The DUF4440 domain-containing protein from Bacteria presented a chemically mixed site, in which arginines, exposed backbone groups and hydrophobic side chains lay on β-strands beside a helix. A binder covering such a surface has to bury its nonpolar parts while compensating charged and polar groups for the water they lose. Mutants of a 72-residue minibinder were each compared with the best design so far, termed the template. Every structure and binding effect described here was predicted by computation rather than measured.

Target sequence: MRVNAPGELPHAFAAAWMARDAAALAALFVPDADFVNVVGIWWQDRGAIEAAHYYGLTTFFRDSVLSVGRVKLRMLGADHAVVHARMRLRGQYAPDGGIAADRQNMLTFVCTRDALGWQAVAVQNTDIVAGAETLVVEGAGLRPQDYRDTT

Starting binder sequence: SREEDLEKNEELMQNWSDSDLEEVLRELESGKIRTMQDFLPGKPSNEPLTDEEVQIIKSMIRRILERRRRER

Backbone model:
Amino acid sequence: MRVNAPGELPHAFAAAWMARDAAALAALFVPDADFVNVVGIWWQDRGAIEAAHYYGLTTFFRDSVLSVGRVKLRMLGADHAVVHARMRLRGQYAPDGGIAADRQNMLTFVCTRDALGWQAVAVQNTDIVAGAETLVVEGAGLRPQDYRDTT
Amino acid sequence: SREEDLEKNEELMQNWSDSDLEEVLRELESGKIRTMQDFLPGKPSNEPLTDEEVQIIKSMIRRILERRRRER
């Protein structure tokens, strides 16, 4: 699957997510693409990307809504680009079966073009934590921290 | 065309958060956003936004935010 401009990749990703179509989502990636999820799990090919999204889209994301916010495109010559896209995710199921609170994410797409159009070679996903400046390891957990308020 | 890109951008912005819209409005006012590529998925272009294009985008954002305030 190719798109006509690299800035369209975040929207094509969200459209495949909304269709619950893990195959269409994975087809936006080159065969040996990398995807790093919000907690650092590293899927290293199209098949792994598809399987991971199939799992989420048929379980805790099955009724979720993913929408695209601000997108920034940076061309690296004619055939390569970096795209940053903010995403909003609503309707994730919590482990207890209730609806989890809304999330926001930043997805970074590294993109390449061939004769058929644009695909992602890599995606990095980072959750947006309002008010936090960084993360801290505390016990066995990882938590957001804002040092600006602890003067 | 540039006009088609502006129309597409307006359509996409209808789904943006208030904070994303307000951020872009501030960046347009300060001149940090310089080209259509900064937030538009259209064709690659590094031509600067014209003053008219900046005002059109600002008006689009203000209309969206104002409508949302009235509907709250």

## Mutant 1

The binder was changed from E to D at position 23, L to F at position 40 and P to Q at position 41. E23, in helix 2, had formed salt bridges with target R70 and R86. In a loop, L40 had grazed target V71, and P41 had rested against target G7 and H11. In this mutant, the predicted interaction was weakened. No reliable binding arrangement emerged, leaving the responsible substitution unclear.

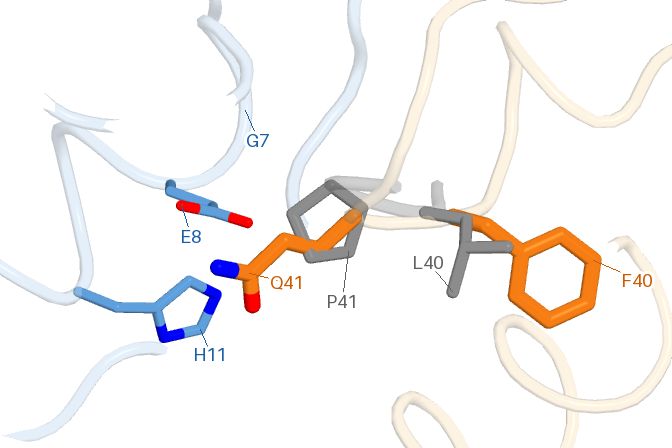
P to Q at position 41 and L to F at position 40 (old side chains gray, new orange), with target G7, E8 and H11 (blue). Each close-up shows one of several predicted models, with close polar atoms joined by dashes; a bond that most other predictions lack is treated as absent in the text.

## Mutant 2

G to F at position 42 was paired with R to I at position 68. Loop residue G42 had brushed target A5, while R68, in helix 3, had no lasting target contact. With these substitutions, modelled binding appeared enhanced, and the mutant became the template. F42 lay against target E8 and binder E23 gained packing against target R70, although binder P41 lost its packing with target G7 and H11. The ring may have buried more surface, but an indirect contribution from I68 could not be excluded.

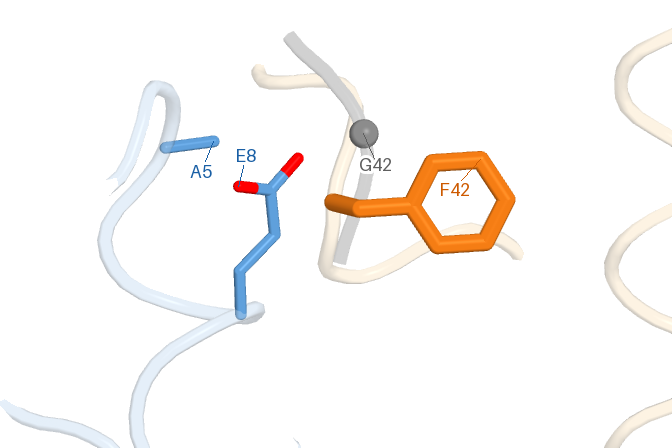
G to F at position 42, with target A5 and E8.

## Mutant 3

L to M at position 12 accompanied E to D at position 23. L12, in helix 1, had leaned on target H11, and E23 had bridged target R70 and R86. The pair was expected to weaken binding greatly. No dependable complex was obtained, though the shorter aspartate may have struggled to reach both arginines.

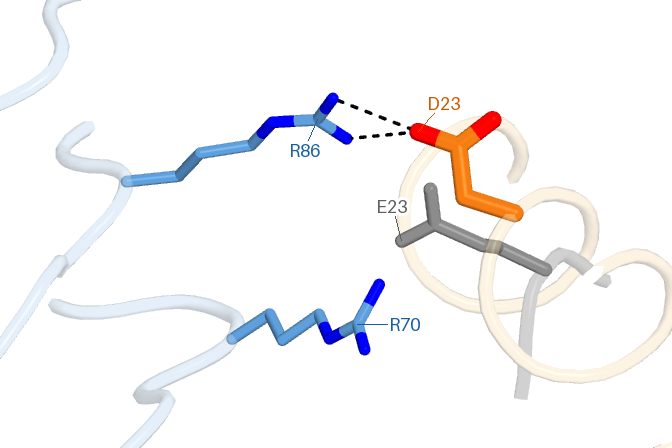
E to D at position 23, with target R70 and R86.

## Mutant 4

This mutant combined S to W at position 17, E to W at position 23 and Q to M at position 37. Loop residues S17 and Q37 had respectively grazed target R88 and packed against target L73, while E23 had paired with its arginines. The combination disfavored predicted binding. The binder shifted, and W17 covered target R86, R88 and Q104, but M37 disengaged and W23 kept only packing against target R70. Binder D20, V24 and E27 also lost interactions with that arginine, suggesting that added aromatic surface did not repay the disruption.

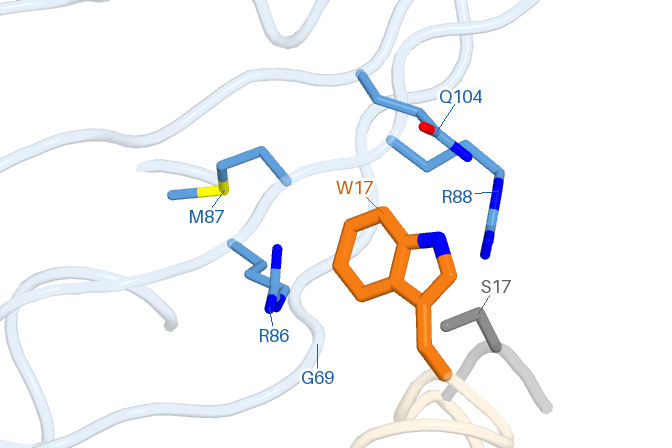
S to W at position 17, with target R86, R88 and Q104.

## Mutant 5

N to E at position 15 altered a helix 1 residue whose backbone had hydrogen-bonded to target R88. In this mutant, the computed interaction was essentially preserved, and the template was retained. The bond persisted, presumably because it did not depend on the side chain.

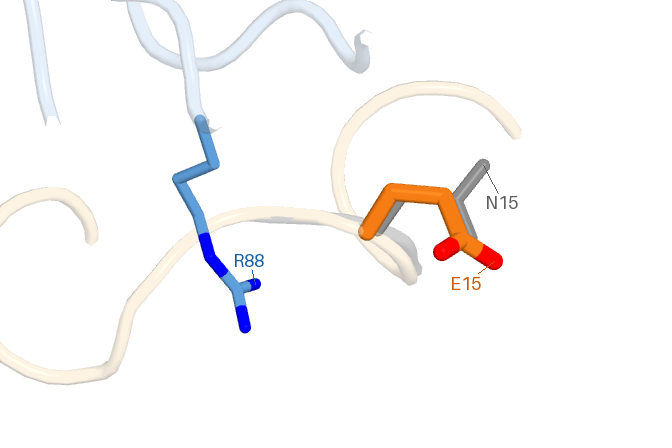
N to E at position 15, with target R88.

## Mutant 6

S to T at position 17 added a methyl group to a residue lightly touching target R88. With threonine present, predicted binding appeared enhanced, and the substitution was carried forward. T17 brushed target R88 and Q104. Such light contacts hardly explained the gain, but β-branching may have steadied the loop.

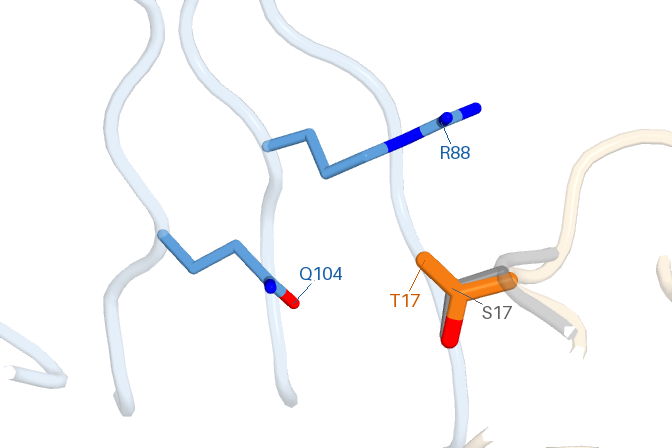
S to T at position 17, with target R88 and Q104.

## Mutant 7

The substitutions were N to D at position 15, E to I at position 27 and F to G at position 42. In this template, N15 lacked a stable target contact, E27 in helix 2 formed a salt bridge with target R70, and F42 skimmed target A5, G7 and E8. The set was expected to weaken binding severely. The binder could not be placed reliably, perhaps because a charge pair and an aromatic surface were removed together.

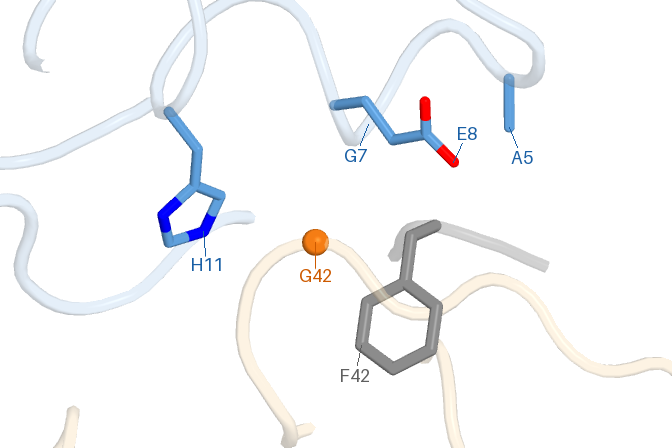
F to G at position 42, with target A5, G7, E8 and H11.

## Mutant 8

L to V at position 12 came with N to G at position 15 and V to L at position 24. L12 had packed against target H11 and V24, in helix 2, against target R70, while N15 had no regular partner. These changes strongly disfavored modelled binding. Both packing contacts became marginal, although the G15 backbone bonded to target R88 and binder F42 settled against target G7. Poorer fit may have contributed, as may the low helix propensity of valine and glycine.

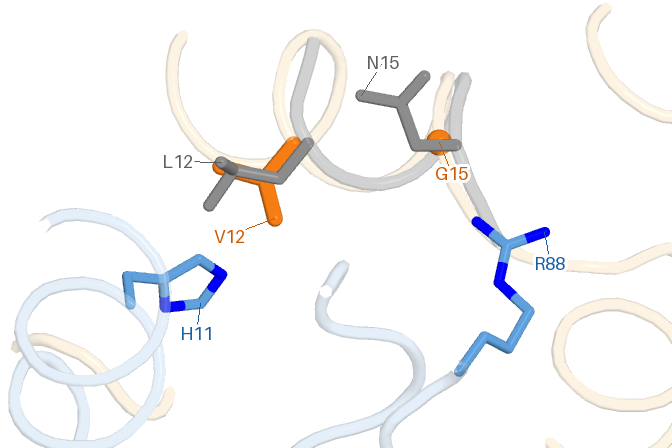
N to G at position 15 and L to V at position 12, with target H11 and R88.

## Mutant 9

This mutant carried W to L at position 16, D to W at position 20 and P to I at position 41. Loop residue W16 had covered target G69 and R70, hydrogen-bonding to the glycine backbone. D20, in helix 2, had packed against target R70, bonded to its backbone and paired with target R86. P41 had contacted target V71 and shared a backbone hydrogen bond with target G7. Here the predicted interaction was greatly weakened. No credible complex resulted, plausibly because leucine cannot donate the indole's hydrogen bond and tryptophan cannot replace a compact carboxylate.

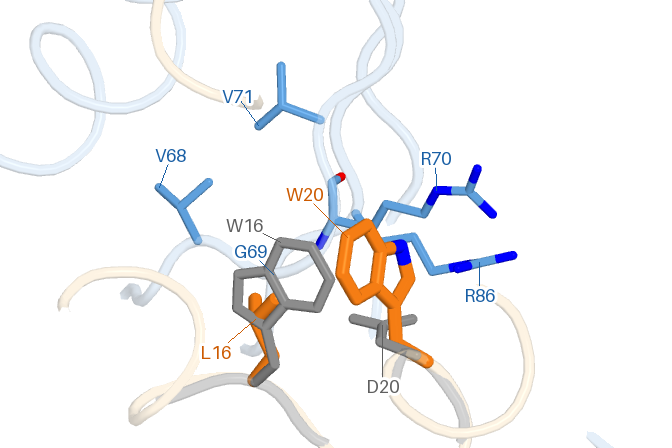
D to W at position 20 and W to L at position 16, laid onto the template's pose, with target G69, R70 and R86.

## Mutant 10

L to I at position 12 was combined with P to I at position 41. The original residues had contacted target H11 and target G7 and V71, respectively. With both isoleucines present, computed binding appeared diminished. I41 preserved the proline's contacts, whereas I12 only grazed the histidine, as valine had. This suggested, without isolating the effect, that β-branching suited position 12 poorly.

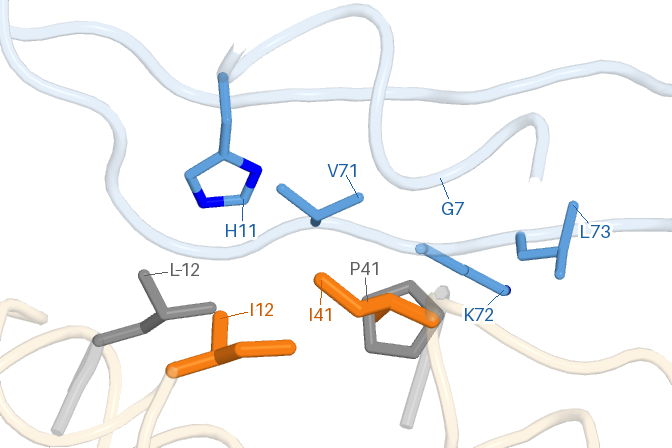
P to I at position 41 and L to I at position 12, with target G7, H11 and V71.

## Mutant 11

L to F at position 6, in helix 1, accompanied F to V at position 39, in a loop. Neither template residue had consistently touched the target. The pair was expected to improve binding and entered the template. The new residues also lacked steady target contacts, so the interface offered no explanation.

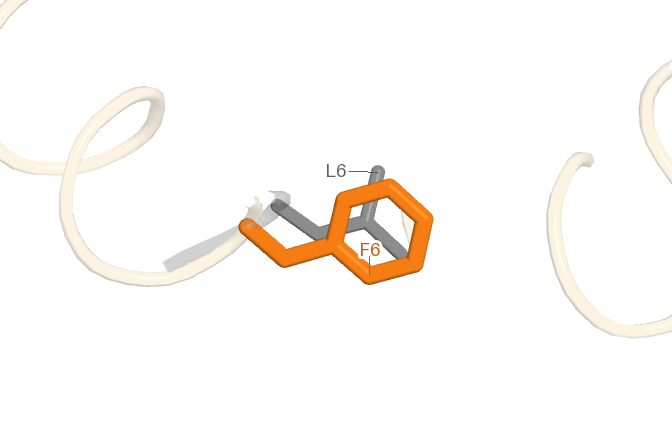
L to F at position 6, with no target residue near enough to be drawn.

## Mutant 12

L to N at position 40 and I to K at position 56 replaced hydrophobic residues in a loop and helix 3, neither steadily engaged with the target. The substitutions disfavored predicted binding. Neither new residue found a target partner, although binder F42 gained packing against target G7 and H11. The polar replacements may have disturbed the binder's own packing.

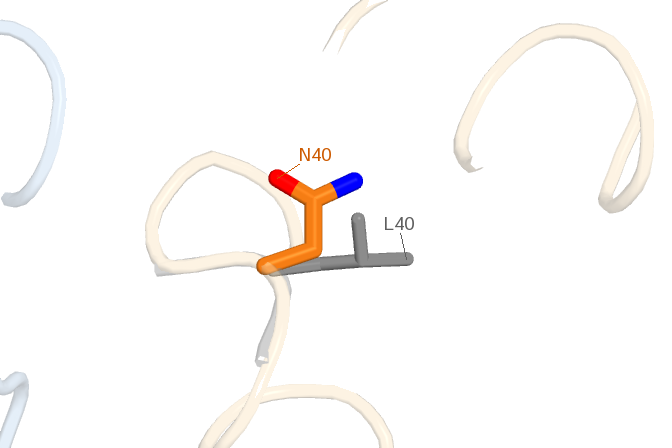
L to N at position 40, with no target residue near enough to be drawn.

## Mutant 13

E to Y at position 23 was joined by E to D at position 27 and Q to L at position 37. Both glutamates had paired with target R70, and E23 also with target R86. Q37 had lain against target L73 and hydrogen-bonded to its backbone. In this mutant, the modelled interaction was sharply weakened. The binder's placement became uncertain, possibly because one acid was removed, another shortened and a hydrogen-bonding amide lost.

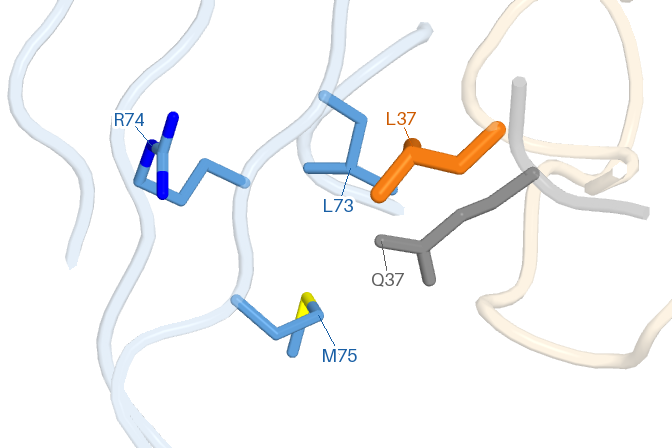
Q to L at position 37, laid onto the template's pose, with target L73, R74 and M75.

## Mutant 14

The loop substitutions M to I at position 36 and T to S at position 50 accompanied M to I at position 60 in helix 3. None of these positions had made persistent target contact. In their presence, predicted binding appeared enhanced, and all three substitutions were kept. No new contacts accounted for this, though the less flexible isoleucines may have firmed the fold.

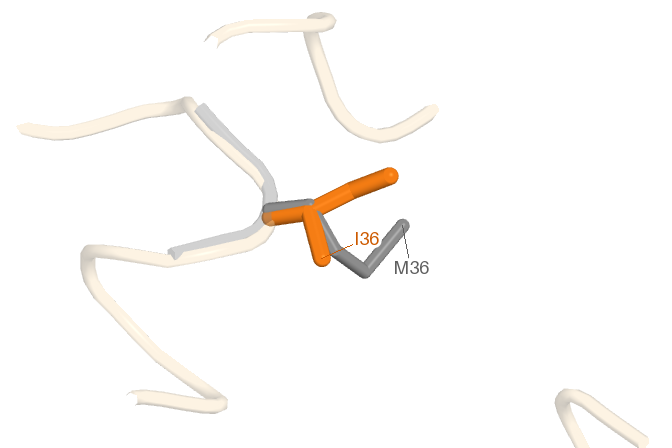
M to I at position 36, with no target residue near enough to be drawn.

## Mutant 15

F to M at position 42 replaced a ring that had brushed target A5 and E8. It was expected to leave binding much as it was, and phenylalanine was retained. M42 packed against target E8 and H11, while binder P44 lost its packing with target L73, changes that may have offset each other.

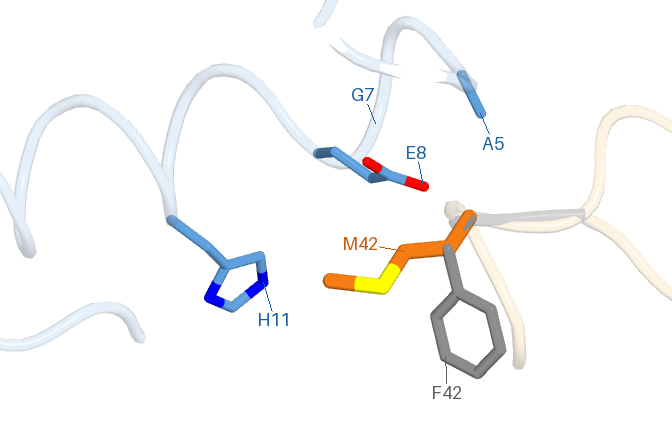
F to M at position 42, with target A5, G7, E8 and H11.

## Mutant 16

P to L at position 41 was paired with P to F at position 44. These loop prolines had rested on target V71 and on target A5, L73 and M75, respectively. Their replacement strongly disfavored computed binding. L41 kept its contact, but F44 exchanged target L73 for target P6, and binder Q37 lost its hydrogen bond to that leucine's backbone. The prolines probably helped hold the loop in register.

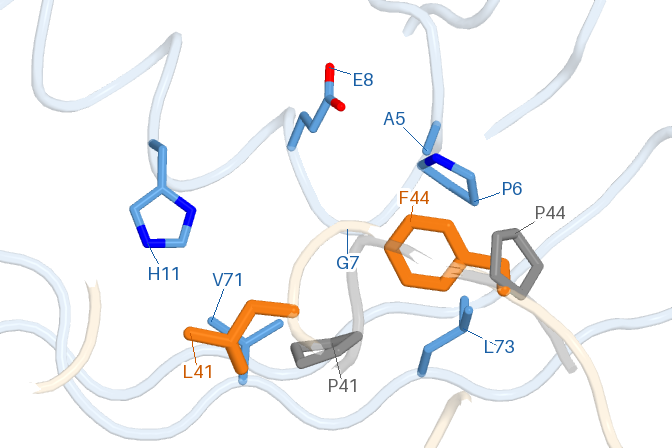
P to F at position 44 and P to L at position 41, with target A5, P6, V71 and L73.

## Mutant 17

Q to K at position 37 replaced the residue that had packed against target L73 and bonded to its backbone. In the lysine mutant, the predicted interaction was weakened. K37 retained packing but lost the hydrogen bond, and binder P44 no longer lay against that leucine. The amide apparently offered a geometry that lysine did not reproduce.

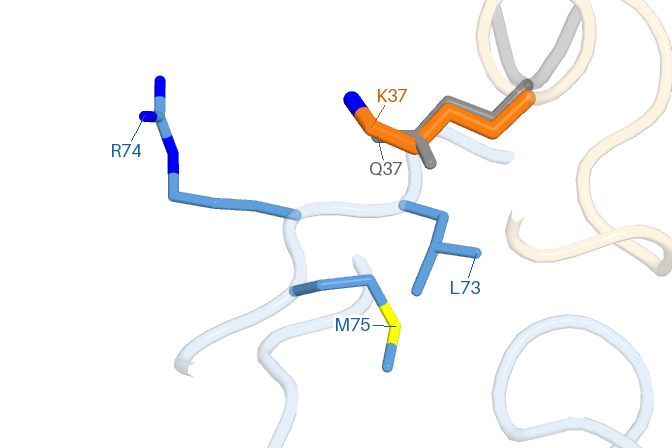
Q to K at position 37, with target L73, R74 and M75.

## Mutant 18

E to D at position 23 was made alone, shortening a side chain that had packed against target R70 and formed salt bridges with it and target R86. With aspartate present, modelled binding appeared diminished. D23 kept only the bridge to target R86, and binder P44 lost its packing with target L73. Since charge was conserved, insufficient reach was the likely cause.

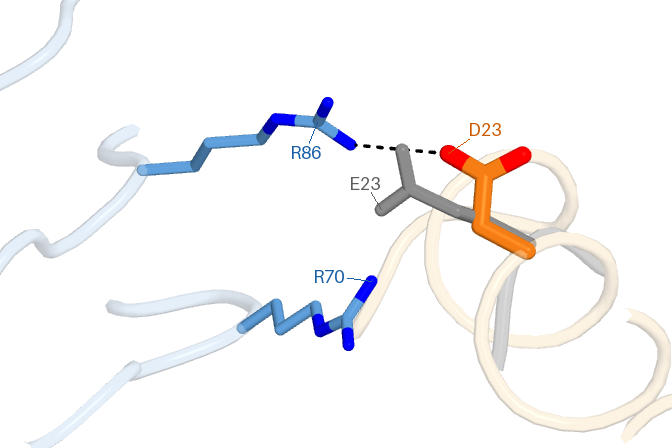
E to D at position 23, with target R70 and R86.

## The resulting design

Mutant 14 was the best design overall, with a confidently modelled interface and far better predicted binding than the start. It accumulated the substitutions of mutants 2, 6, 11 and 14.

Final binder sequence: SREEDFEKNEELMQNWTDSDLEEVLRELESGKIRTIQDVLPFKPSNEPLSDEEVQIIKSIIRRILERIRRER

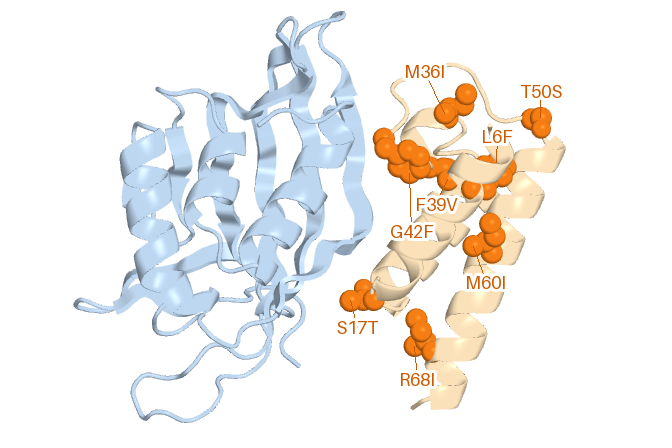
The final complex, with the target pale blue, the binder pale orange and side chains differing from the start as orange spheres.

The predictions favored an acidic face on binder helix 2, with D20, E23 and E27 meeting the target's R70 and R86 pair and compact V24 alongside. Nearby, the preferred binder used W16 to cover and hydrogen-bond to target G69, T17 against target R88, L12 against target H11, and the untested K8 in a salt bridge with target E8. Its Q37 amide bonded to the backbone of target L73, while its P41 and P44 covered the target's hydrophobic V71, L73 and M75. Phenylalanine and methionine served similarly at binder position 42.

Single substitutions gave the clearest support to threonine at binder position 17, full-length glutamate at 23 and glutamine at 37. With less certain attribution, the predictions disfavored β-branching at position 12, replacement of the loop prolines, and polar residues at 40 and 56. Above all, they argued against trading the binder's salt bridges and its hydrogen bonds to the target backbone for hydrophobic bulk.